# Mutating a minibinder against a cupin

The target is a cupin from Aquificota.

Target sequence: MAQVVSTQEREFSPLSPTKKVLLNQEGLRSILFCLKEGQRIPLHTSPYRVITLVLSGRGMFFLGSEENSVELKEGDYVFYERQEPHGFYALEDMVVLAFVF

Starting binder sequence: MLEELVEIVRRAKRRGGFTPEERARVAEYLGEKEEELIEEVRRLAEERGPAGRELYEAFEESPRGIKPEDYARIFVRYVEAIRRAPR

Backbone model:
């Protein structure tokens, strides 16, 4: 069944990134991250494919390693294959929507 | 010297950008005085206890190669967060 999900409830914390699971179904999650400038989601792996889409702001997105990163901005997204190391760092206040599948 | 950096960044954020003079000053602080400034931040963090130390550790993990203006804004955001951290 279709479910309508909003990304407009954006909550930032001065201490650490926030994350909110917006959708959690078999084989699919969507997660909203809000990061103040200078906050990061550390490099890590997962058994799932991941798409990360920048909804607002800009940041450095790690492509397998922290030395191999790219700056993405609003409207940009990156796809990570299973077990591919990934993470990101906010260069200004940033909102990221992740789909994990 | 930390307070001057904080004020430069605050002014730039209110205006929506750095002036050329402000960019030069920021580059001087972060190029020549960075170690001293980081030590001041470390001391501030120690005074704030575990939450302050956690923020300082996150600050130290800044990625390489970011523009000086971005680094300055991030630097100052951490200073302000540490000053407000619960003891």
């Amino acid at each position: 069944m279709a479910q309508v999900v909003s990304t407009q409830e954006r909550e930032f914390s001065p201490l650490s990134p926030t994350k909110k699971v917006l959708l959690n179904q078999e084989g699919l999650r969507s997660i909203l991250f809000c990061l103040k400038e200078g906050q990061r989601i550390p490099l890590h792996t997962s058994p799932y494919r991941v798409i990360t889409l920048v909804l607002s702001g800009r940041g450095m997105f790690f492509l397998g390693s922290e030395e191999n990163s790219v700056e993405l901005k609003e409207g940009d997204y990156v796809f990570y294959e299973r077990q591919e190391p990934h993470g990101f760092y906010a260069l200004e206040d940033m909102v990221v929507l992740a789909f994990v599948f | 010297m930390l307070e001057e950096l904080v004020e430069i960044v605050r002014r730039a954020k209110r205006r929506g950008g750095f002036t050329p003079e402000e960019r030069a000053r920021v580059a001087e602080y972060l190029g020549e005085k960075e170690e001293e400034l980081i030590e001041e931040v470390r001391r501030l963090a120690e005074e704030r206890g575990p939450a302050g130390r956690e923020l300082y550790e996150a600050f130290e993990e800044s990625p390489r190669g970011i523009k000086p203006e971005d680094y300055a804004r991030i630097f100052v955001r951490y200073v302000e967060a540490i000053r407000r951290a619960p003891r």

All structures and mutational effects here come from computation rather than experiment.

## 1. L55R, P63R, R73Y

Against the starting design, this candidate loses heavily on predicted affinity. Binder Leu55 and Pro63 originally rest on target Leu15 and Tyr89, while binder Arg73 forms a salt bridge with target Glu37. The mutations put charge on the greasy contacts and remove it from the ionic one, which may be why no reliable pose emerges.

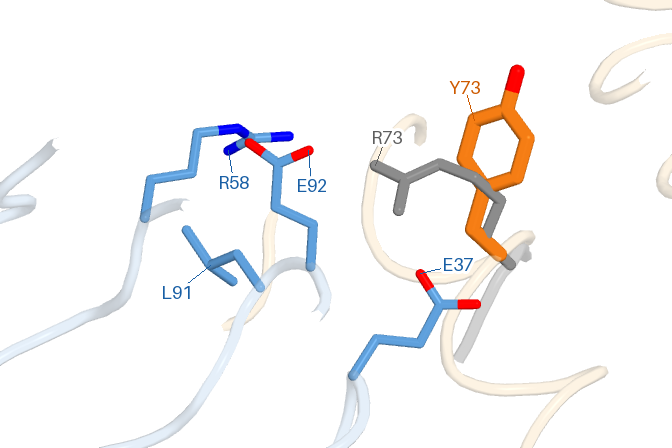
R73Y overlaid on the earlier pose, with the old side chain gray, the new one orange, and target Glu37, Arg58 and Leu91 blue. Here and below, any dashes link polar atoms that lie close in one sampled model; the discussion ignores those that don't recur across predictions.

## 2. A51E

A51E improves predicted affinity for the target. Ala51, in the binder's third helix, has no steady contact, whereas glutamate reaches target Leu15, probably through its methylenes rather than its charge. Although binder Ser62 and Ile74 lose their contacts with target Tyr89, the mutation is carried forward.

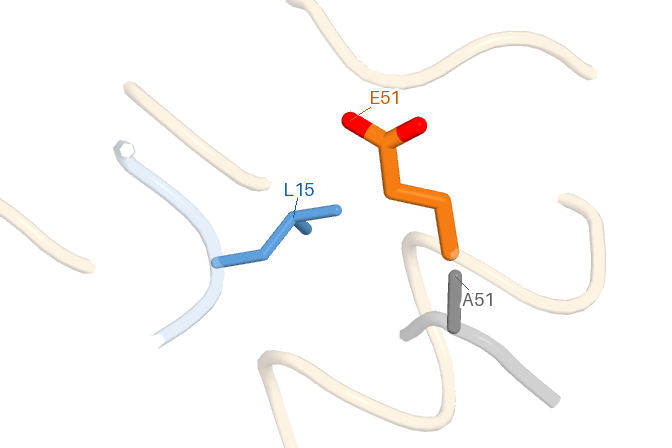
A51E beside target Leu15.

## 3. E61Y, P63S, R77E

This candidate is predicted to be a much worse binder, with no convincing pose. Binder Glu61 only grazes target Arg40, but Pro63 sits on target Tyr89, and Arg77 hydrogen-bonds to the target backbone at Pro14 and Glu37. Glutamate cannot donate those bonds, a plausible part of the loss.

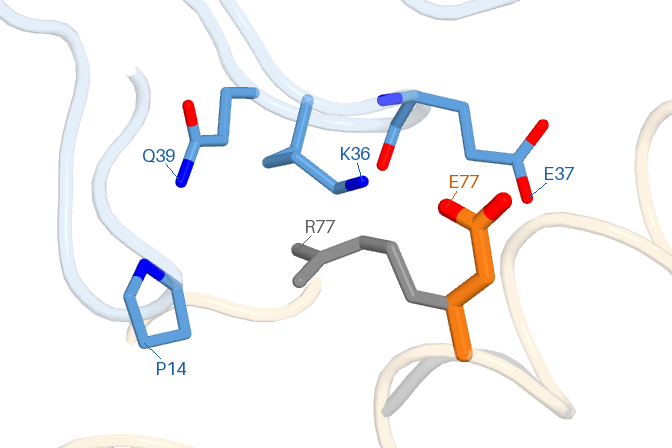
R77E on the earlier pose, near target Pro14, Lys36 and Glu37.

## 4. E60Y, P63E, R77E

These mutations yield a binder expected to grip far less firmly than the best design so far. Binder Glu60 has no steady contact to lose, so suspicion falls on the acids replacing Pro63 by target Tyr89 and Arg77 by target Glu37. Without a settled pose, that remains an inference.

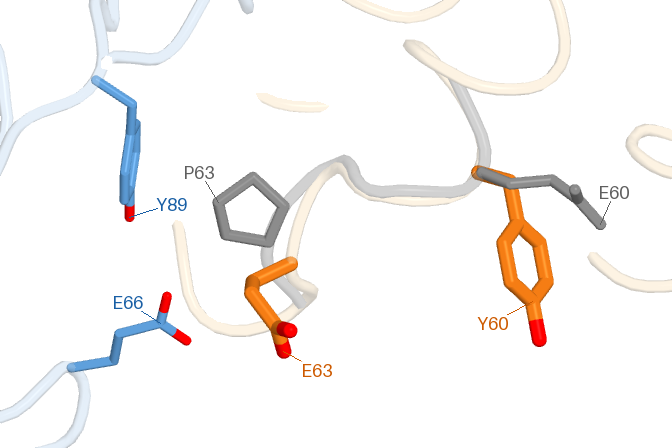
P63E and E60Y on the earlier pose, with target Glu66 and Tyr89.

## 5. I66F, D70Y, R77Q

Against the best design so far, this variant loses badly on predicted affinity and cannot be placed reliably. Binder Asp70 gives up its salt bridge to target Arg58, and a bulkier ring replaces Ile66 against target Tyr89. Glutamine can donate hydrogen bonds, but may lack Arg77's reach.

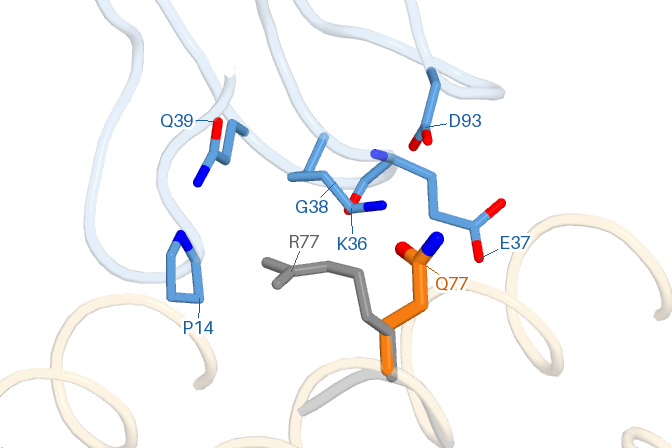
R77Q on the earlier pose, near target Pro14, Lys36 and Glu37.

## 6. P63Y, D70Y, R73Y

These tyrosines sharply weaken predicted affinity, leaving the pose uncertain. Tyrosine cannot reproduce the salt bridges from binder Asp70 to target Arg58 or from binder Arg73 to target Glu37, and it may fit poorly in Pro63's place on target Tyr89.

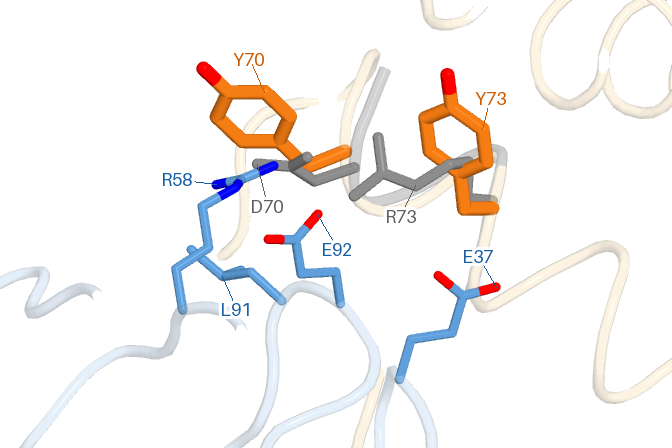
R73Y and D70Y on the earlier pose, with target Glu37, Arg58 and Leu91.

## 7. E51S, P63V, R73F

The prediction here is a far worse binder, without a dependable pose. Serine shortens the side chain reaching target Leu15, and valine replaces the proline ring on target Tyr89. Phenylalanine offers neither binder Arg73's charge for target Glu37 nor its hydrogen bond to the backbone of target Leu91.

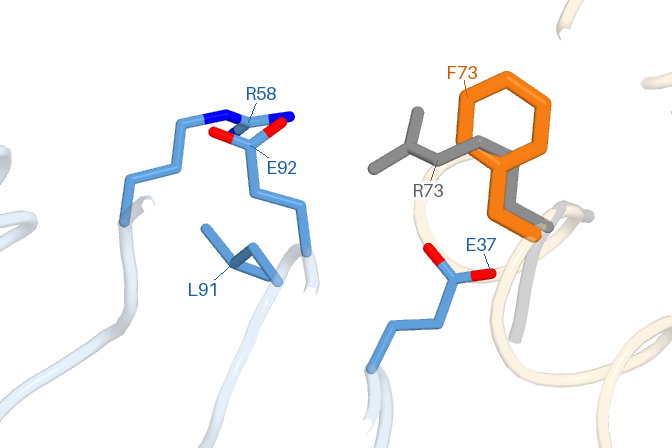
R73F on the earlier pose, with target Glu37, Arg58 and Leu91.

## 8. I66V, D70Q, R73V

This combination yields a much looser modelled grip and no clear placement. I66V trims the side chain against target Tyr89. The other mutations neutralize the binder's partners for target Arg58 and Glu37, which looks more disruptive, though the effects cannot be separated.

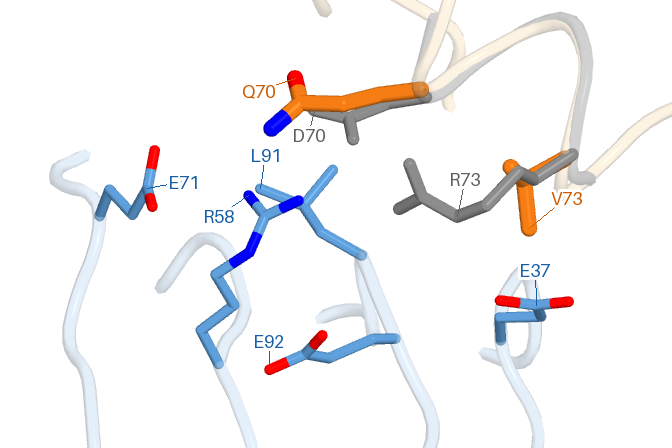
R73V and D70Q on the earlier pose, with target Glu37, Arg58 and Leu91.

## 9. L55A, P63I, Y78H

This candidate falls far behind the best design so far on predicted affinity, and its pose is unreliable. Alanine offers target Leu15 less surface, and isoleucine may reshape the binder loop on target Tyr89. Histidine may be too short to preserve binder Tyr78's hydrogen bond to the backbone of target Gly38.

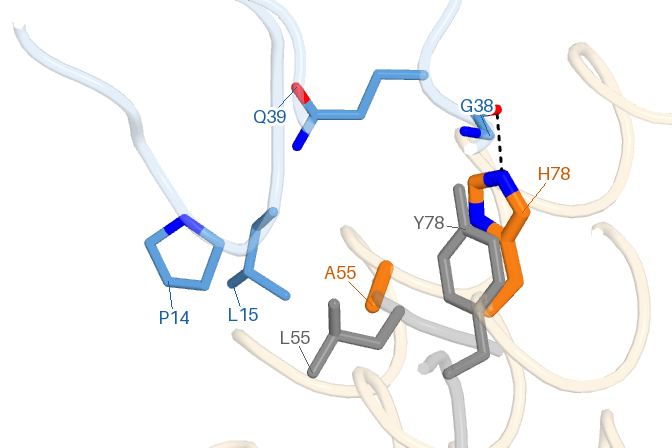
Y78H and L55A with target Pro14, Leu15, Gly38 and Gln39.

## 10. L55R, P63D, R73E

These mutations greatly weaken computed affinity, and no trustworthy pose remains. Charges replace the nonpolar binder residues on target Leu15 and Tyr89. Reversing binder Arg73 could relieve its repulsion with target Arg58, but would also set an acid against target Glu37.

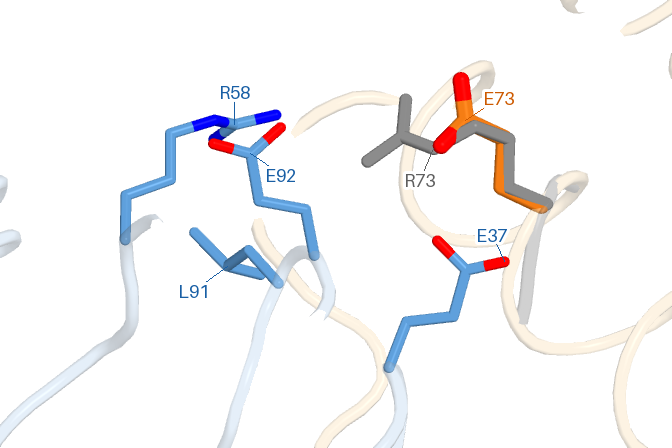
R73E on the earlier pose, with target Glu37 and Arg58.

## 11. P20E, L55F, E61Y

This is predicted to be a roughly neutral change. Binder Phe55 keeps leucine's contact with target Leu15 and adds Pro14, Tyr61 gains a backbone hydrogen bond with target Arg40, and position 20 stays out of steady contact. On target Tyr89, binder Ile74 takes over from Ile66. The new contacts bring no evident advantage, so the A51E design stays.

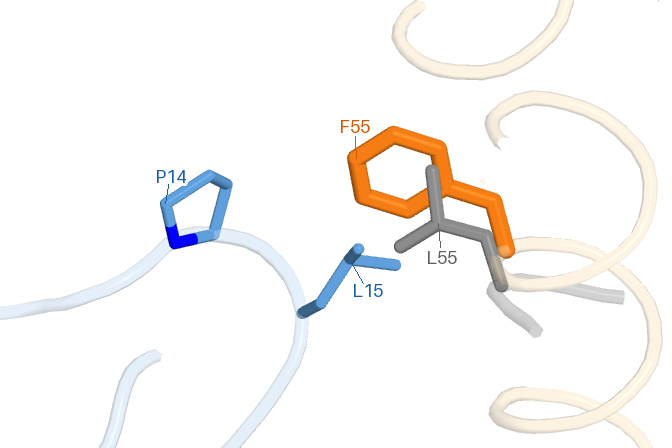
L55F beside target Pro14 and Leu15.

## 12. K13R, P63S, R77E

The resulting binder is expected to hold far less firmly, with no well-defined pose. Arginine could in principle preserve binder Lys13's salt bridge to target Glu37. The likelier trouble is the pair shared with candidate 3, which removes the proline on target Tyr89 and the arginine bonded to the target backbone.

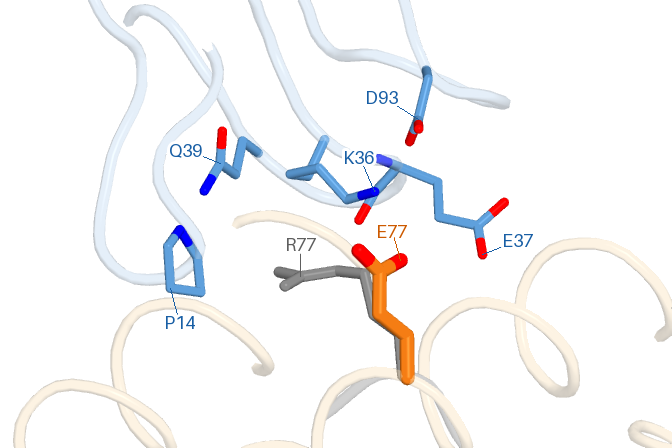
R77E on the earlier pose, near target Pro14, Glu37 and Asp93.

## 13. E51V, D70A, I74H

Against the best design so far, this variant loses by a wide margin on predicted affinity and has no assured placement. Valine may fall short of target Leu15, and alanine cannot pair with target Arg58. Histidine brings a polar ring where binder Ile74 lies against target Glu37 and Gly38.

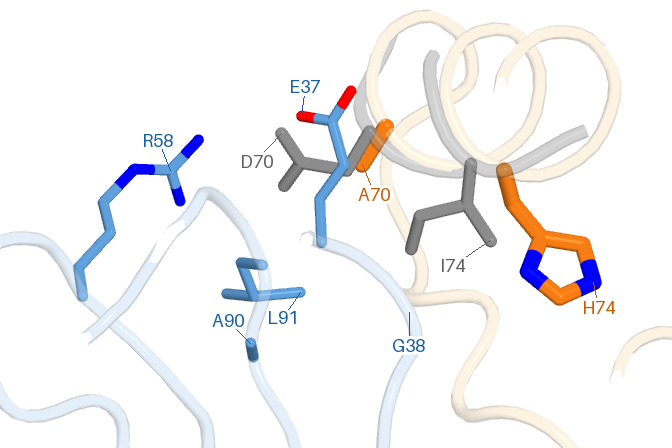
I74H and D70A on the earlier pose, with target Glu37, Gly38 and Arg58.

## 14. E61K, I66Y, I74P

This set severely weakens predicted affinity and leaves the pose unresolved. Proline probably distorts the binder's fourth helix where it meets target Glu37 and Gly38. Lysine also brings like charge toward target Arg40, while tyrosine may crowd target Tyr89.

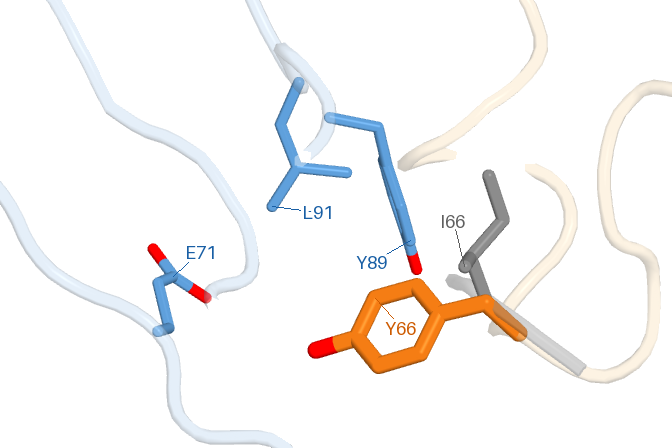
I66Y on the earlier pose, with target Glu71, Tyr89 and Leu91.

## 15. E61D, E69A, A81E

This candidate is predicted to be a better binder. Where binder Glu61 only brushes target Arg40, the shorter Asp61 forms a salt bridge. Binder Glu81 reaches target Pro14, as alanine does not, and position 69 has no steady contact either way.

Elsewhere, binder Glu51 leaves target Leu15, and binder Arg73 trades its hydrogen bond to target Leu91 for packing against Glu37 and Glu92. No single mutation can take the credit, and all three are carried forward.

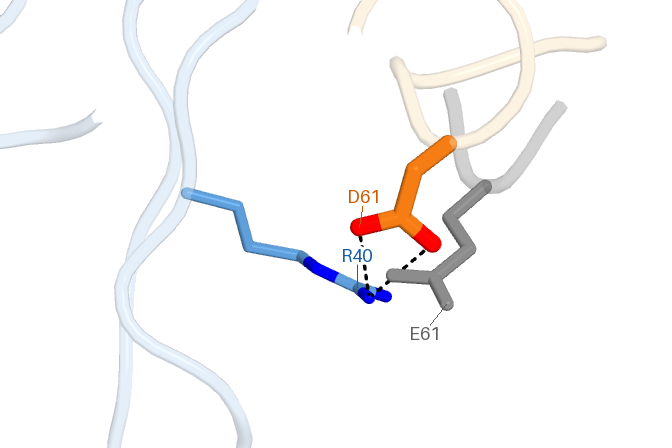
E61D beside target Arg40.

## 16. R77H

R77H alone yields a binder predicted to grip far less firmly than the best design so far, with no credible pose. Binder Arg77 lies along target Lys36 and Glu37 and hydrogen-bonds to the backbone of target Pro14 and Glu37. Histidine, shorter and mostly neutral, presumably cannot bridge those loops. Here the loss can be assigned to one position.

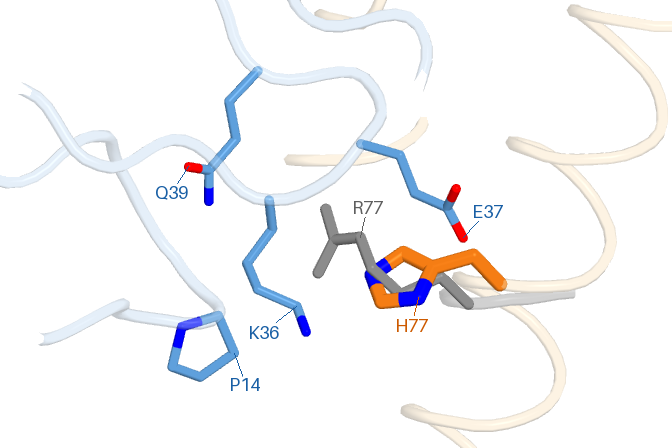
R77H on the earlier pose, near target Pro14, Lys36 and Glu37.

## 17. E28Y, A58N, F59L

Against the best design so far, this variant wins by a wide margin on predicted affinity. Binder Ala58 merely skims target Leu15, whereas Asn58 makes a backbone hydrogen bond with target Arg40, as Asp61 now does too. Binder Glu51 regains target Leu15 and Pro63 picks up target Met60. Binder Leu55 leaves target Pro14, and Ser62 and Pro63 leave target Gly38.

Positions 28 and 59 make no steady target contact before or after, so any contribution is presumably indirect. The three mutations are kept together.

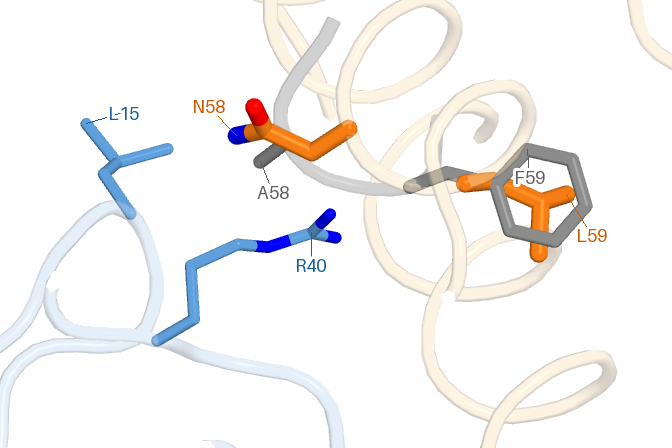
A58N and F59L with target Leu15 and Arg40, the old binder overlaid on the new pose.

## 18. R64Q, R73K, Y78L

These mutations drastically weaken predicted affinity, leaving no reliable pose. Binder Arg64 has only a glancing contact with target Met60. Lysine keeps Arg73's charge but may not engage both target Glu37 and the Leu91 backbone, and leucine lacks the hydroxyl that binder Tyr78 offers target Gly38.

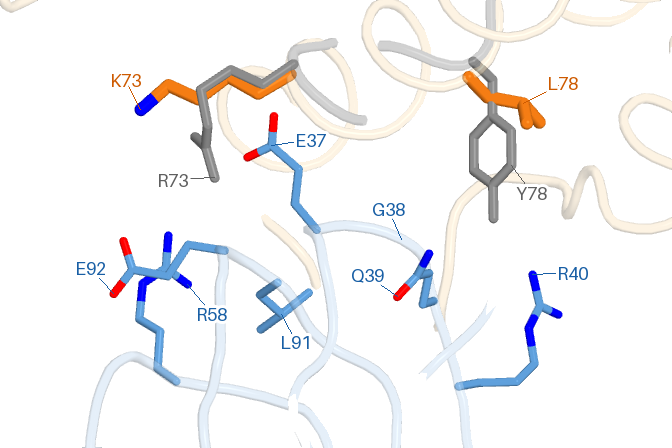
R73K and Y78L on the earlier pose, with target Glu37, Gly38 and Leu91.

## What this target wants

The best design overall is candidate 17, predicted to bind far better than the start. It carries E28Y, A51E, A58N, F59L, E61D, E69A and A81E.

Final sequence: MLEELVEIVRRAKRRGGFTPEERARVAYYLGEKEEELIEEVRRLAEERGPEGRELYENLEDSPRGIKPADYARIFVRYVEEIRRAPR

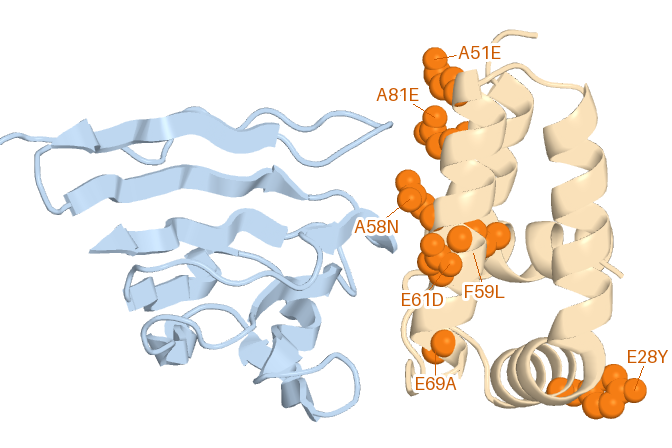
The final complex, with the target pale blue, the binder pale orange and the side chains that differ from the start as orange spheres.

The predictions favor keeping the core contacts of the binder's fourth helix. The clearest case is Arg77, a long hydrogen-bond donor for the target backbone at Pro14 and Glu37. Alongside it, they favor an acid at 70 for target Arg58, arginine at 73 for target Glu37 (which binder Lys13 also meets), and isoleucine at 74 and tyrosine at 78 around target Gly38.

In the preceding binder loop, nonpolar Pro63 and Ile66 cover target Met60, Tyr89 and Leu91. The third helix appears more adaptable: Glu51 and either leucine or phenylalanine at 55 suit target Leu15, while Asn58 and Asp61 accompany hydrogen bonding to target Arg40.

The predictions disfavor replacing Arg77, removing the charges at 70 and 73, or substituting Pro63, Ile66, Ile74 or Tyr78. Except for Arg77, these cautions rest on combined mutations, so the cost at each position is uncertain.